The target is a NIPSNAP family containing protein from Verrucomicrobiales.

Target sequence: MKRFIITFTTFISISFTAYAKEYYELRTYKLNSPEKAVAFDKMMAAAVPLLATTELKSIGVFKARGDKSGDKNWRYVLKSCSSLDALAESSSALANEGFLEQARDYLSYAKSDPSFSRISISTFVAFDGFPELISPGKDEGGKRYFELRTYESHNELKAYLKVKMFNDGELDIFADVGLKGVFFGRALSGENLPNLTYMLVYDDEDQKKSAWNSFIKSPAWEAMKSEEMYKDTVSKIISTFLVPTVYSQIR

Starting nanobody sequence: QVQLVESGGALVQPGGSLRLSCAASGFTSSIIRVRWYRQAPGKEREWVAGIWIKIGVTSYEDSVKGRFTISRDDARNTVYLQMNSLKPEDTAVYYCAARAPSPGRYYLTKDYWGQGTQVTVSS

Structure prediction before any mutation:
Amino acid sequence: MKRFIITFTTFISISFTAYAKEYYELRTYKLNSPEKAVAFDKMMAAAVPLLATTELKSIGVFKARGDKSGDKNWRYVLKSCSSLDALAESSSALANEGFLEQARDYLSYAKSDPSFSRISISTFVAFDGFPELISPGKDEGGKRYFELRTYESHNELKAYLKVKMFNDGELDIFADVGLKGVFFGRALSGENLPNLTYMLVYDDEDQKKSAWNSFIKSPAWEAMKSEEMYKDTVSKIISTFLVPTVYSQIR
Amino acid sequence: QVQLVESGGALVQPGGSLRLSCAASGFTSSIIRVRWYRQAPGKEREWVAGIWIKIGVTSYEDSVKGRFTISRDDARNTVYLQMNSLKPEDTAVYYCAARAPSPGRYYLTKDYWGQGTQVTVSS
């Protein structure tokens, strides 16, 4: 029972409450051509302002920073919210005649020549140690980019232990060395389960290299990774470098 | 408001012991690590010891290993530096510094410094 608001500030300096955790939805649209990606962008540029009228907290739309993974035409749509109900209700804002007009090109490709080969959808719950999405400030240097990182585990216990490793100290080491988080999520559904997925933001290539080098050389990280409890918790790492679309709320 | 307050500095004879305290208050986010530094007159500030709060990993500068021990008391939100076998060259103002997320942004970190406490080892 919360009875002493006056003493609350003293205890807040120590920890965050679990009641503030967010949920994330990540959609990957595997669009088949540059033309179809343009049609998708026209639709989504109309969709984002409408989705912003719902209970969603943030809507990010990203594309590949290059073509290292064969995903140059793909689009990544990230939604953050305080509840899964908000995700389920958000699409009702798109029942809008103006939106449907902007979506026409994307929706009108024939079955034999569809806009996408697949849509993948994953849902996540935030980590205790990073309970909400942090949108970065202005890009002062103009060279900002993002990295989406997925850590798969070979069983559910190992997946739980890797999330625990982040909460127990790895997030603190990330913050100390300048690996700047946007969100961290434990997968509740989707592909490549079990997994955790997180997003980092980099000022530029030099800052990315410096921060990761500091992480790898950190004595705190060396101590953590030597703990028996955390051994063999990751079976595969997937890394995708992203830049936001001009209409993304997260930029 | 964020504050770090050092205490426990004193005049001691060579071979003596002191326990310094670094009391933290006003932090809205968890402290990541605390380090002790010292600065003798006319010299640059130098790192002495450090502790990572959640992980519990400690580290020490070579000249104090085996003589100094850093520890914490979570209930009091305080970090200690136990200094044994003190030498005249340990004479300095001792500062604690805490690294923590800046208010309102988890991925930005900042160092917060105390005012210092004087340790004098007379010969």

All structures and binding effects described here are computed, and none has been measured experimentally.

## Variant 1: S30Y+K54H

In the starting nanobody, S30 in CDR1 hydrogen-bonds to the backbone of target I14. K54 in CDR2 hydrogen-bonds to the backbone of target N167 and rests against D168.

The variant is predicted to bind far worse, so the starting sequence remains the working design. No reliable pose emerges. Histidine may be too short to replace the lysine, and tyrosine too bulky to replace the serine.

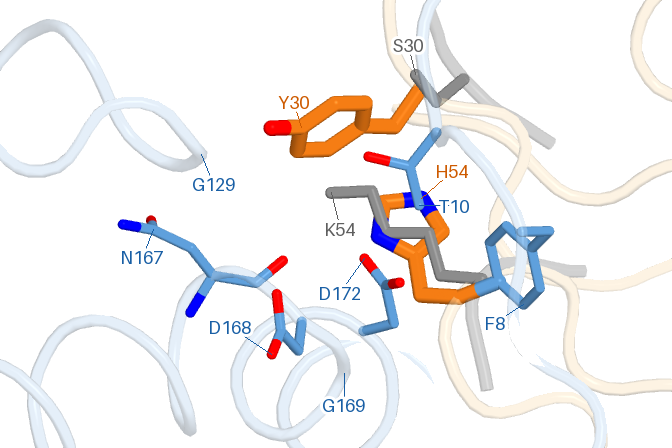
Close-up of S30Y+K54H, with old side chains in gray, new ones in orange and target residues, including N167 and D168, in blue. Here and below, any dashes link polar atoms that lie close in one sampled model; only those that persist from model to model count as bonds in the text.

## Variant 2: S29F+Y106P

Binder S29 in CDR1 has no consistent partner, while Y106 in CDR3 lies against target I134.

Predicted affinity falls, and the pair is dropped. The binding mode is uncertain, but proline plausibly gives up hydrophobic contact and constrains the CDR3 backbone. S29F may also contribute.

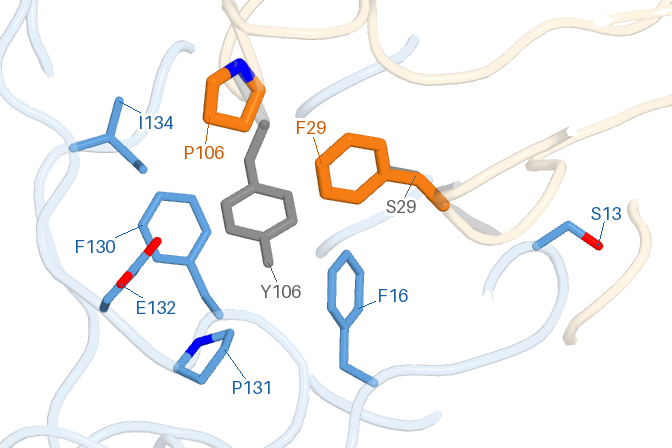
S29F+Y106P overlaid on the earlier pose, near target S13, F16 and I134.

## Variant 3: T28I+R33S

Both mutations are in CDR1. T28 makes no lasting contact, whereas R33 lies against target D176 and forms a salt bridge with it.

This variant is predicted to bind better and becomes the working design. I28 still has no regular partner, and S33 hydrogen-bonds to target D176. The nanobody shifts: its R35 now forms a salt bridge with D176, and its W52 hydrogen-bonds to D176 and meets target P219. Binder W52 and I55 lose target I173, and Y107 loses target I134. A smaller residue at 33 may let its neighbors reach the aspartate, although its effect cannot be separated from that of T28I.

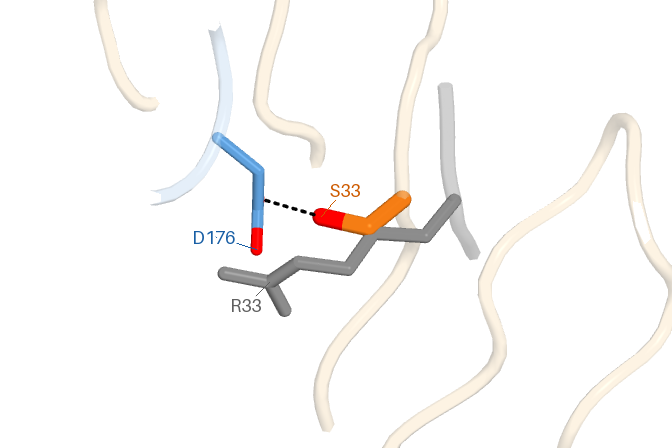
R33S beside target D176.

## Variant 4: S33R+W52T

Binder S33 and W52 both hydrogen-bond to target D176. The tryptophan, in CDR2, also presses against target D176, P219 and A220.

The pair is predicted to be very harmful and is discarded. The nanobody cannot be placed with confidence. Arginine at 33 is compatible with the starting pose, so suspicion falls mainly on losing the broad indole ring.

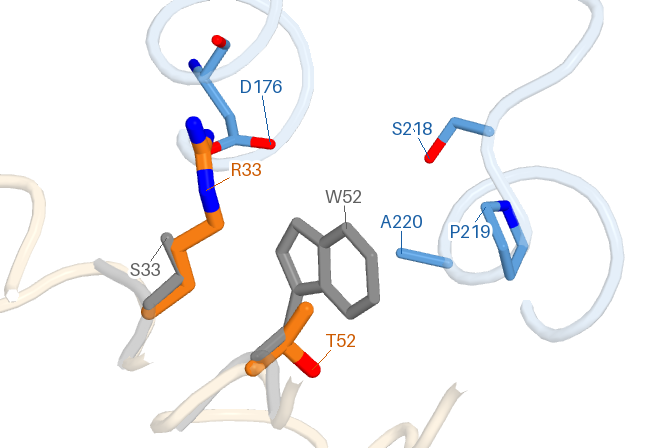
S33R+W52T superimposed on the earlier pose, with target D176, P219 and A220.

## Variant 5: V57W+T109F

V57 in CDR2 touches target A220 and A223, and T109 in CDR3 touches target A175.

Predicted affinity falls sharply, leaving the working design unchanged. There is no dependable pose to inspect. Both sites face alanines on target helices, where a close fit may leave little room for aromatic rings.

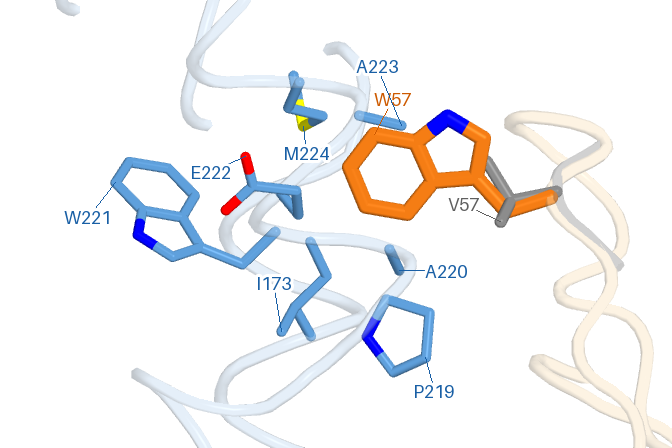
V57W placed on the earlier pose, near target A220, A223 and M224.

## Variant 6: K54H+Y107N

Binder K54 hydrogen-bonds to the backbone of target N167 and contacts D168. Y107 in CDR3 leans on target P136.

The variant is predicted to bind much worse and is set aside. Its placement is unresolved. K54H also appears in variant 1, which suggests that the lysine matters, but asparagine's lack of a ring to cover the proline could matter too.

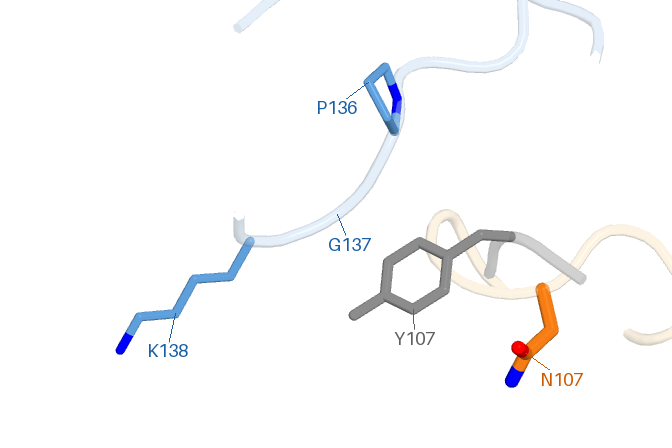
Y107N with target P136, G137 and K138.

## Variant 7: W52H+Y106D

Binder W52 hydrogen-bonds to target D176 and lies against P219 and A220. Binder Y106 only grazes target I134 in the working design.

A large fall in predicted affinity rules out the pair, and no clear pose is found. Histidine can donate a hydrogen bond, but probably lacks tryptophan's reach and surface. The new aspartate may also be unwelcome near an acidic site.

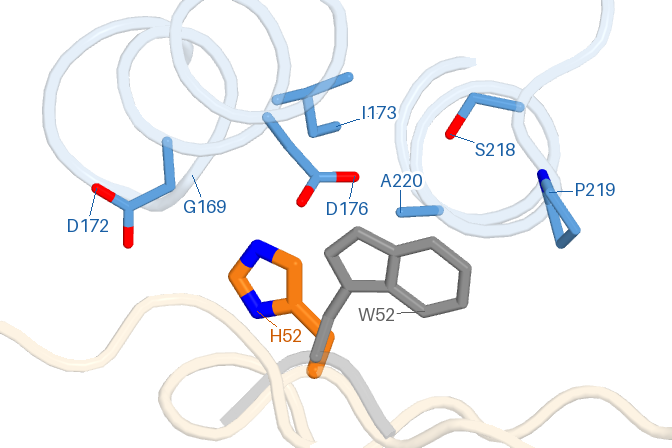
W52H overlaid on the earlier pose, among target D176, P219 and A220.

## Variant 8: I32L+I55V

I32 in CDR1 sits against target D172 and D176, while I55 in CDR2 meets target A220 and M224.

Together these mutations are predicted to be very harmful, and neither is kept. Without a trustworthy pose, contacts cannot explain so large an effect from conservative changes. The exact shape of one or both isoleucines may matter.

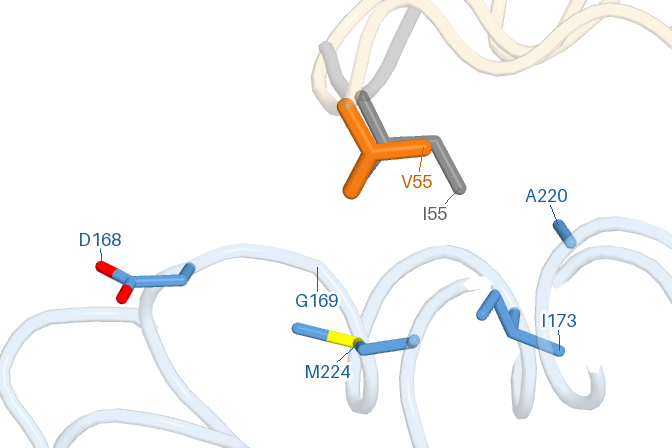
I55V near target I173, A220 and M224.

## Variant 9: K54D+Y107L

This pair reverses the charge of binder K54, which touches target N167 and D168, and replaces the binder Y107 ring that rests on target P136.

The nanobody is predicted to bind worse, so the working design stands. It adopts a different pose, with D54 forming a salt bridge to target K164 and L107 against target D172. Repulsion between D54 and target D168 may disfavor the earlier arrangement.

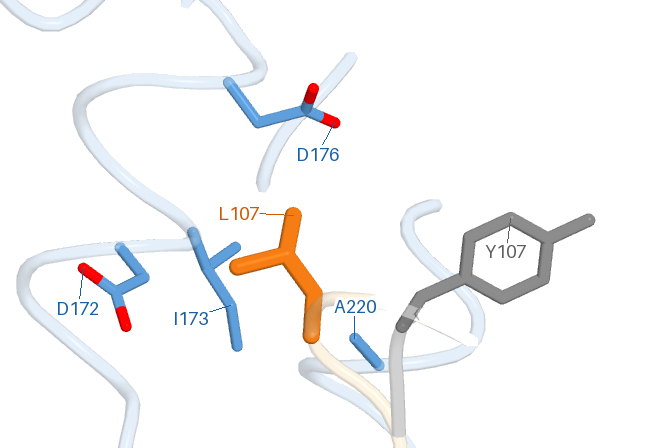
Y107L with the old binder superimposed on the new pose, near target D172, I173 and D176.

## Variant 10: W52S+R99K

Both binder residues engage target D176. W52 hydrogen-bonds to it, while R99 in CDR3 lies along it, pairs with its charge and hydrogen-bonds to its backbone.

Predicted affinity falls steeply, and the variant is dropped. No convincing complex results. Lysine keeps the charge but may not reproduce arginine's hydrogen bonding, and serine offers little of tryptophan's packing surface.

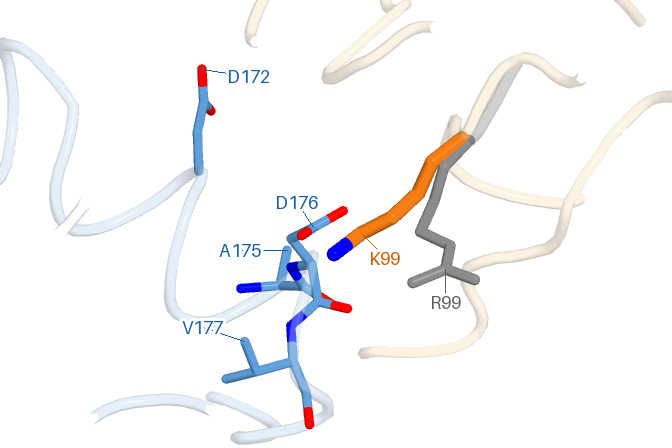
R99K placed on the earlier pose, beside target D172, A175 and D176.

## Variant 11: W52M+I55G

In CDR2, W52 contacts target D176, P219 and A220, and I55 contacts target A220 and M224.

The result is predicted to bind far worse and is not carried forward. Its pose is undetermined. Methionine cannot supply the indole's hydrogen bond and glycine has no side chain, so the loop probably loses much of its grip.

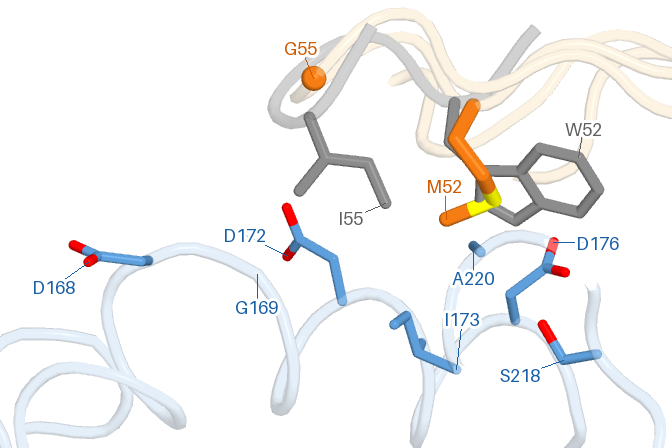
W52M+I55G with target I173, D176 and A220.

## Variant 12: V57E+L108G

Binder V57 covers target A220 and A223, and L108 in CDR3 lies against target K180.

These mutations are predicted to be strongly harmful and are discarded. The model settles on no pose. Burying a glutamate against alanines is likely costly, while glycine may remove packing and loosen CDR3.

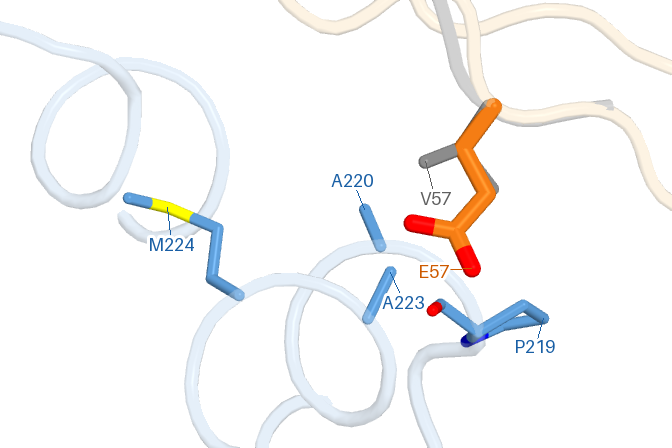
V57E overlaid on the earlier pose, facing target P219, A220, A223 and M224.

## Variant 13: S33T+T109V

Binder S33 hydrogen-bonds to target D176, and binder T109 rests on target A175.

Predicted affinity rises substantially, making this the working design. T33 now packs against target D176 in place of the hydrogen bond, and V109 keeps the contact with target A175. The pose shifts, bringing binder I55 back onto target I173. Valine has threonine's shape without the hydroxyl, which probably suits the alanine, while the added methyl at 33 may improve the fit. Either or both could account for the gain.

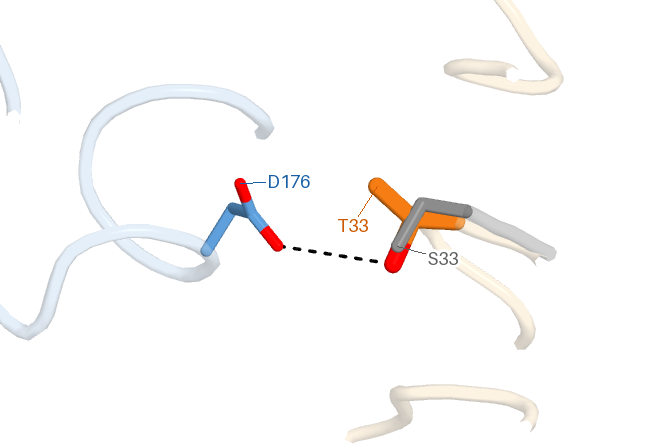
S33T next to target D176.

## Variant 14: R35Y+S59T

R35 in CDR1 forms a salt bridge with target D176, and S59 in CDR2 touches target P219.

The variant is predicted to bind much worse than the new working design and is rejected. Y35 only brushes target D176, while T59 stays on target P219. In the shifted pose, binder W52 loses its hydrogen bond to D176 and its contact with P219, and binder V57 leaves target A220. Losing the salt bridge may unseat CDR2, though the larger residue at 59 could also displace it.

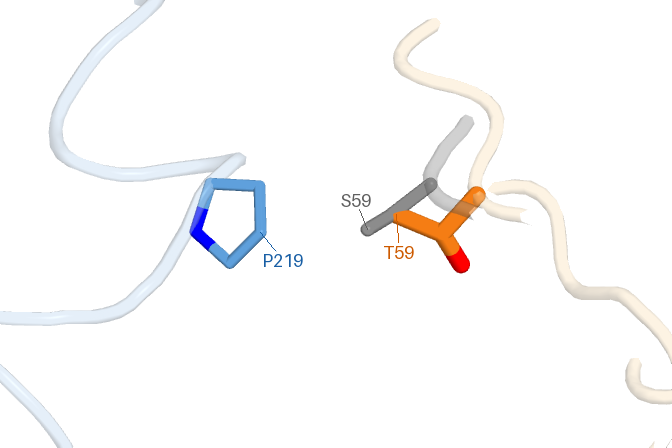
S59T beside target P219.

## Variant 15: R99Y+Y107N

Binder R99 holds target D176 through its charge and backbone. In the current working design, Y107 contacts target I134, P136 and K180 and hydrogen-bonds to the backbone of G137.

Predicted affinity falls a long way, and neither mutation is retained. Y99 touches target D176 without the polar bonds. N107 keeps target K180 and hydrogen-bonds to the backbone of G181, but loses the tyrosine's other partners. As the pose shifts, binder W52 trades its D176 hydrogen bond for packing and leaves target P219, and binder I55 leaves target I173. The new contacts apparently cannot replace the lost charge pairing and aromatic surface.

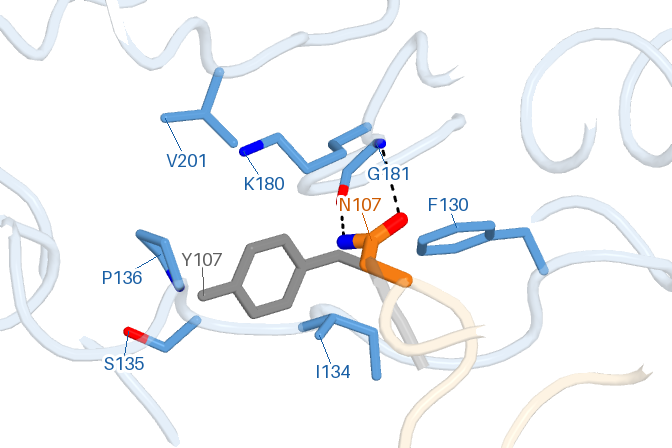
Y107N among target I134, P136, K180 and G181.

## Variant 16: W52N+I55H

Binder W52 hydrogen-bonds to target D176 and covers P219 and A220. Binder I55 nestles against target G169, I173 and M224.

The pair is predicted to be highly harmful, so the working design is kept. No pose is well supported. These polar replacements probably match the largely nonpolar patch poorly.

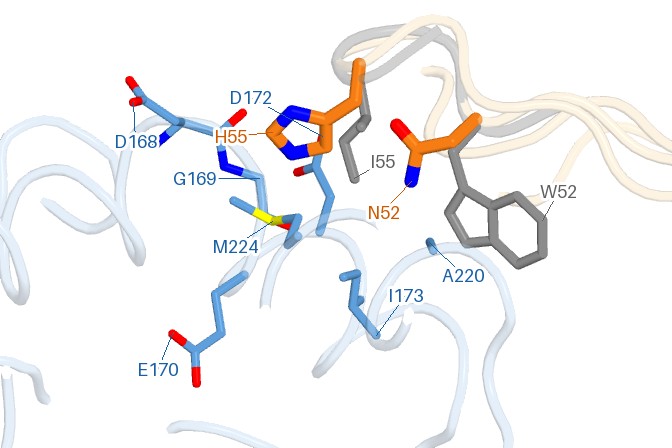
W52N+I55H superimposed on the earlier pose, near target G169, I173, A220 and M224.

## Final design

The best design is variant 13, which carries T28I+R33T+T109V relative to the start. It is predicted to bind far better than the starting nanobody, and its interface is modelled with confidence.

Final sequence: QVQLVESGGALVQPGGSLRLSCAASGFISSIITVRWYRQAPGKEREWVAGIWIKIGVTSYEDSVKGRFTISRDDARNTVYLQMNSLKPEDTAVYYCAARAPSPGRYYLVKDYWGQGTQVTVSS

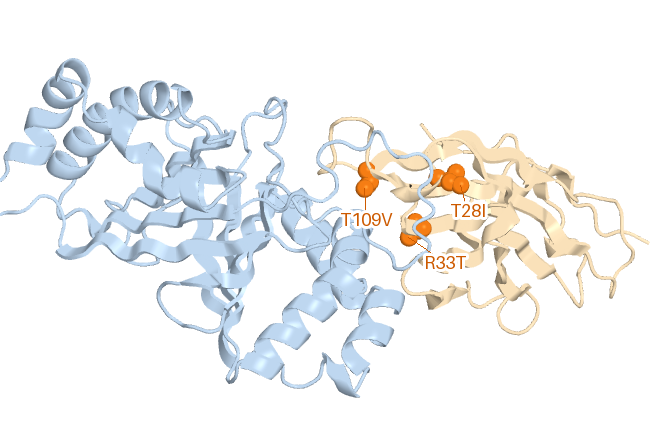
The whole final complex, with the target in pale blue, the binder in pale orange and side chains that differ from the start as orange spheres.

## What this target wants from a binder

The predictions favor an interface built around target D176, with binder arginines at 35 and 99 pairing with its charge and tryptophan at 52 donating a hydrogen bond while covering target P219 and A220. Beside them, a small residue fits at 33, with threonine in the best design.

Around this center, they favor compact hydrophobic side chains: binder I32 on target D172, I55 on target I173 and M224, V57 on target A220 and A223, and V109 on target A175. Binder K54 reaches the backbone of target N167, and tyrosines at binder 106 and 107 cover the target loop around I134 and P136.

The predictions disfavor variants that replace binder W52, K54, either arginine or either tyrosine, reshape I32 and I55, put bulk or charge against the target's alanines, or introduce glycine or proline at contact sites. Every variant changes two positions, so the preference at any single position remains an inference.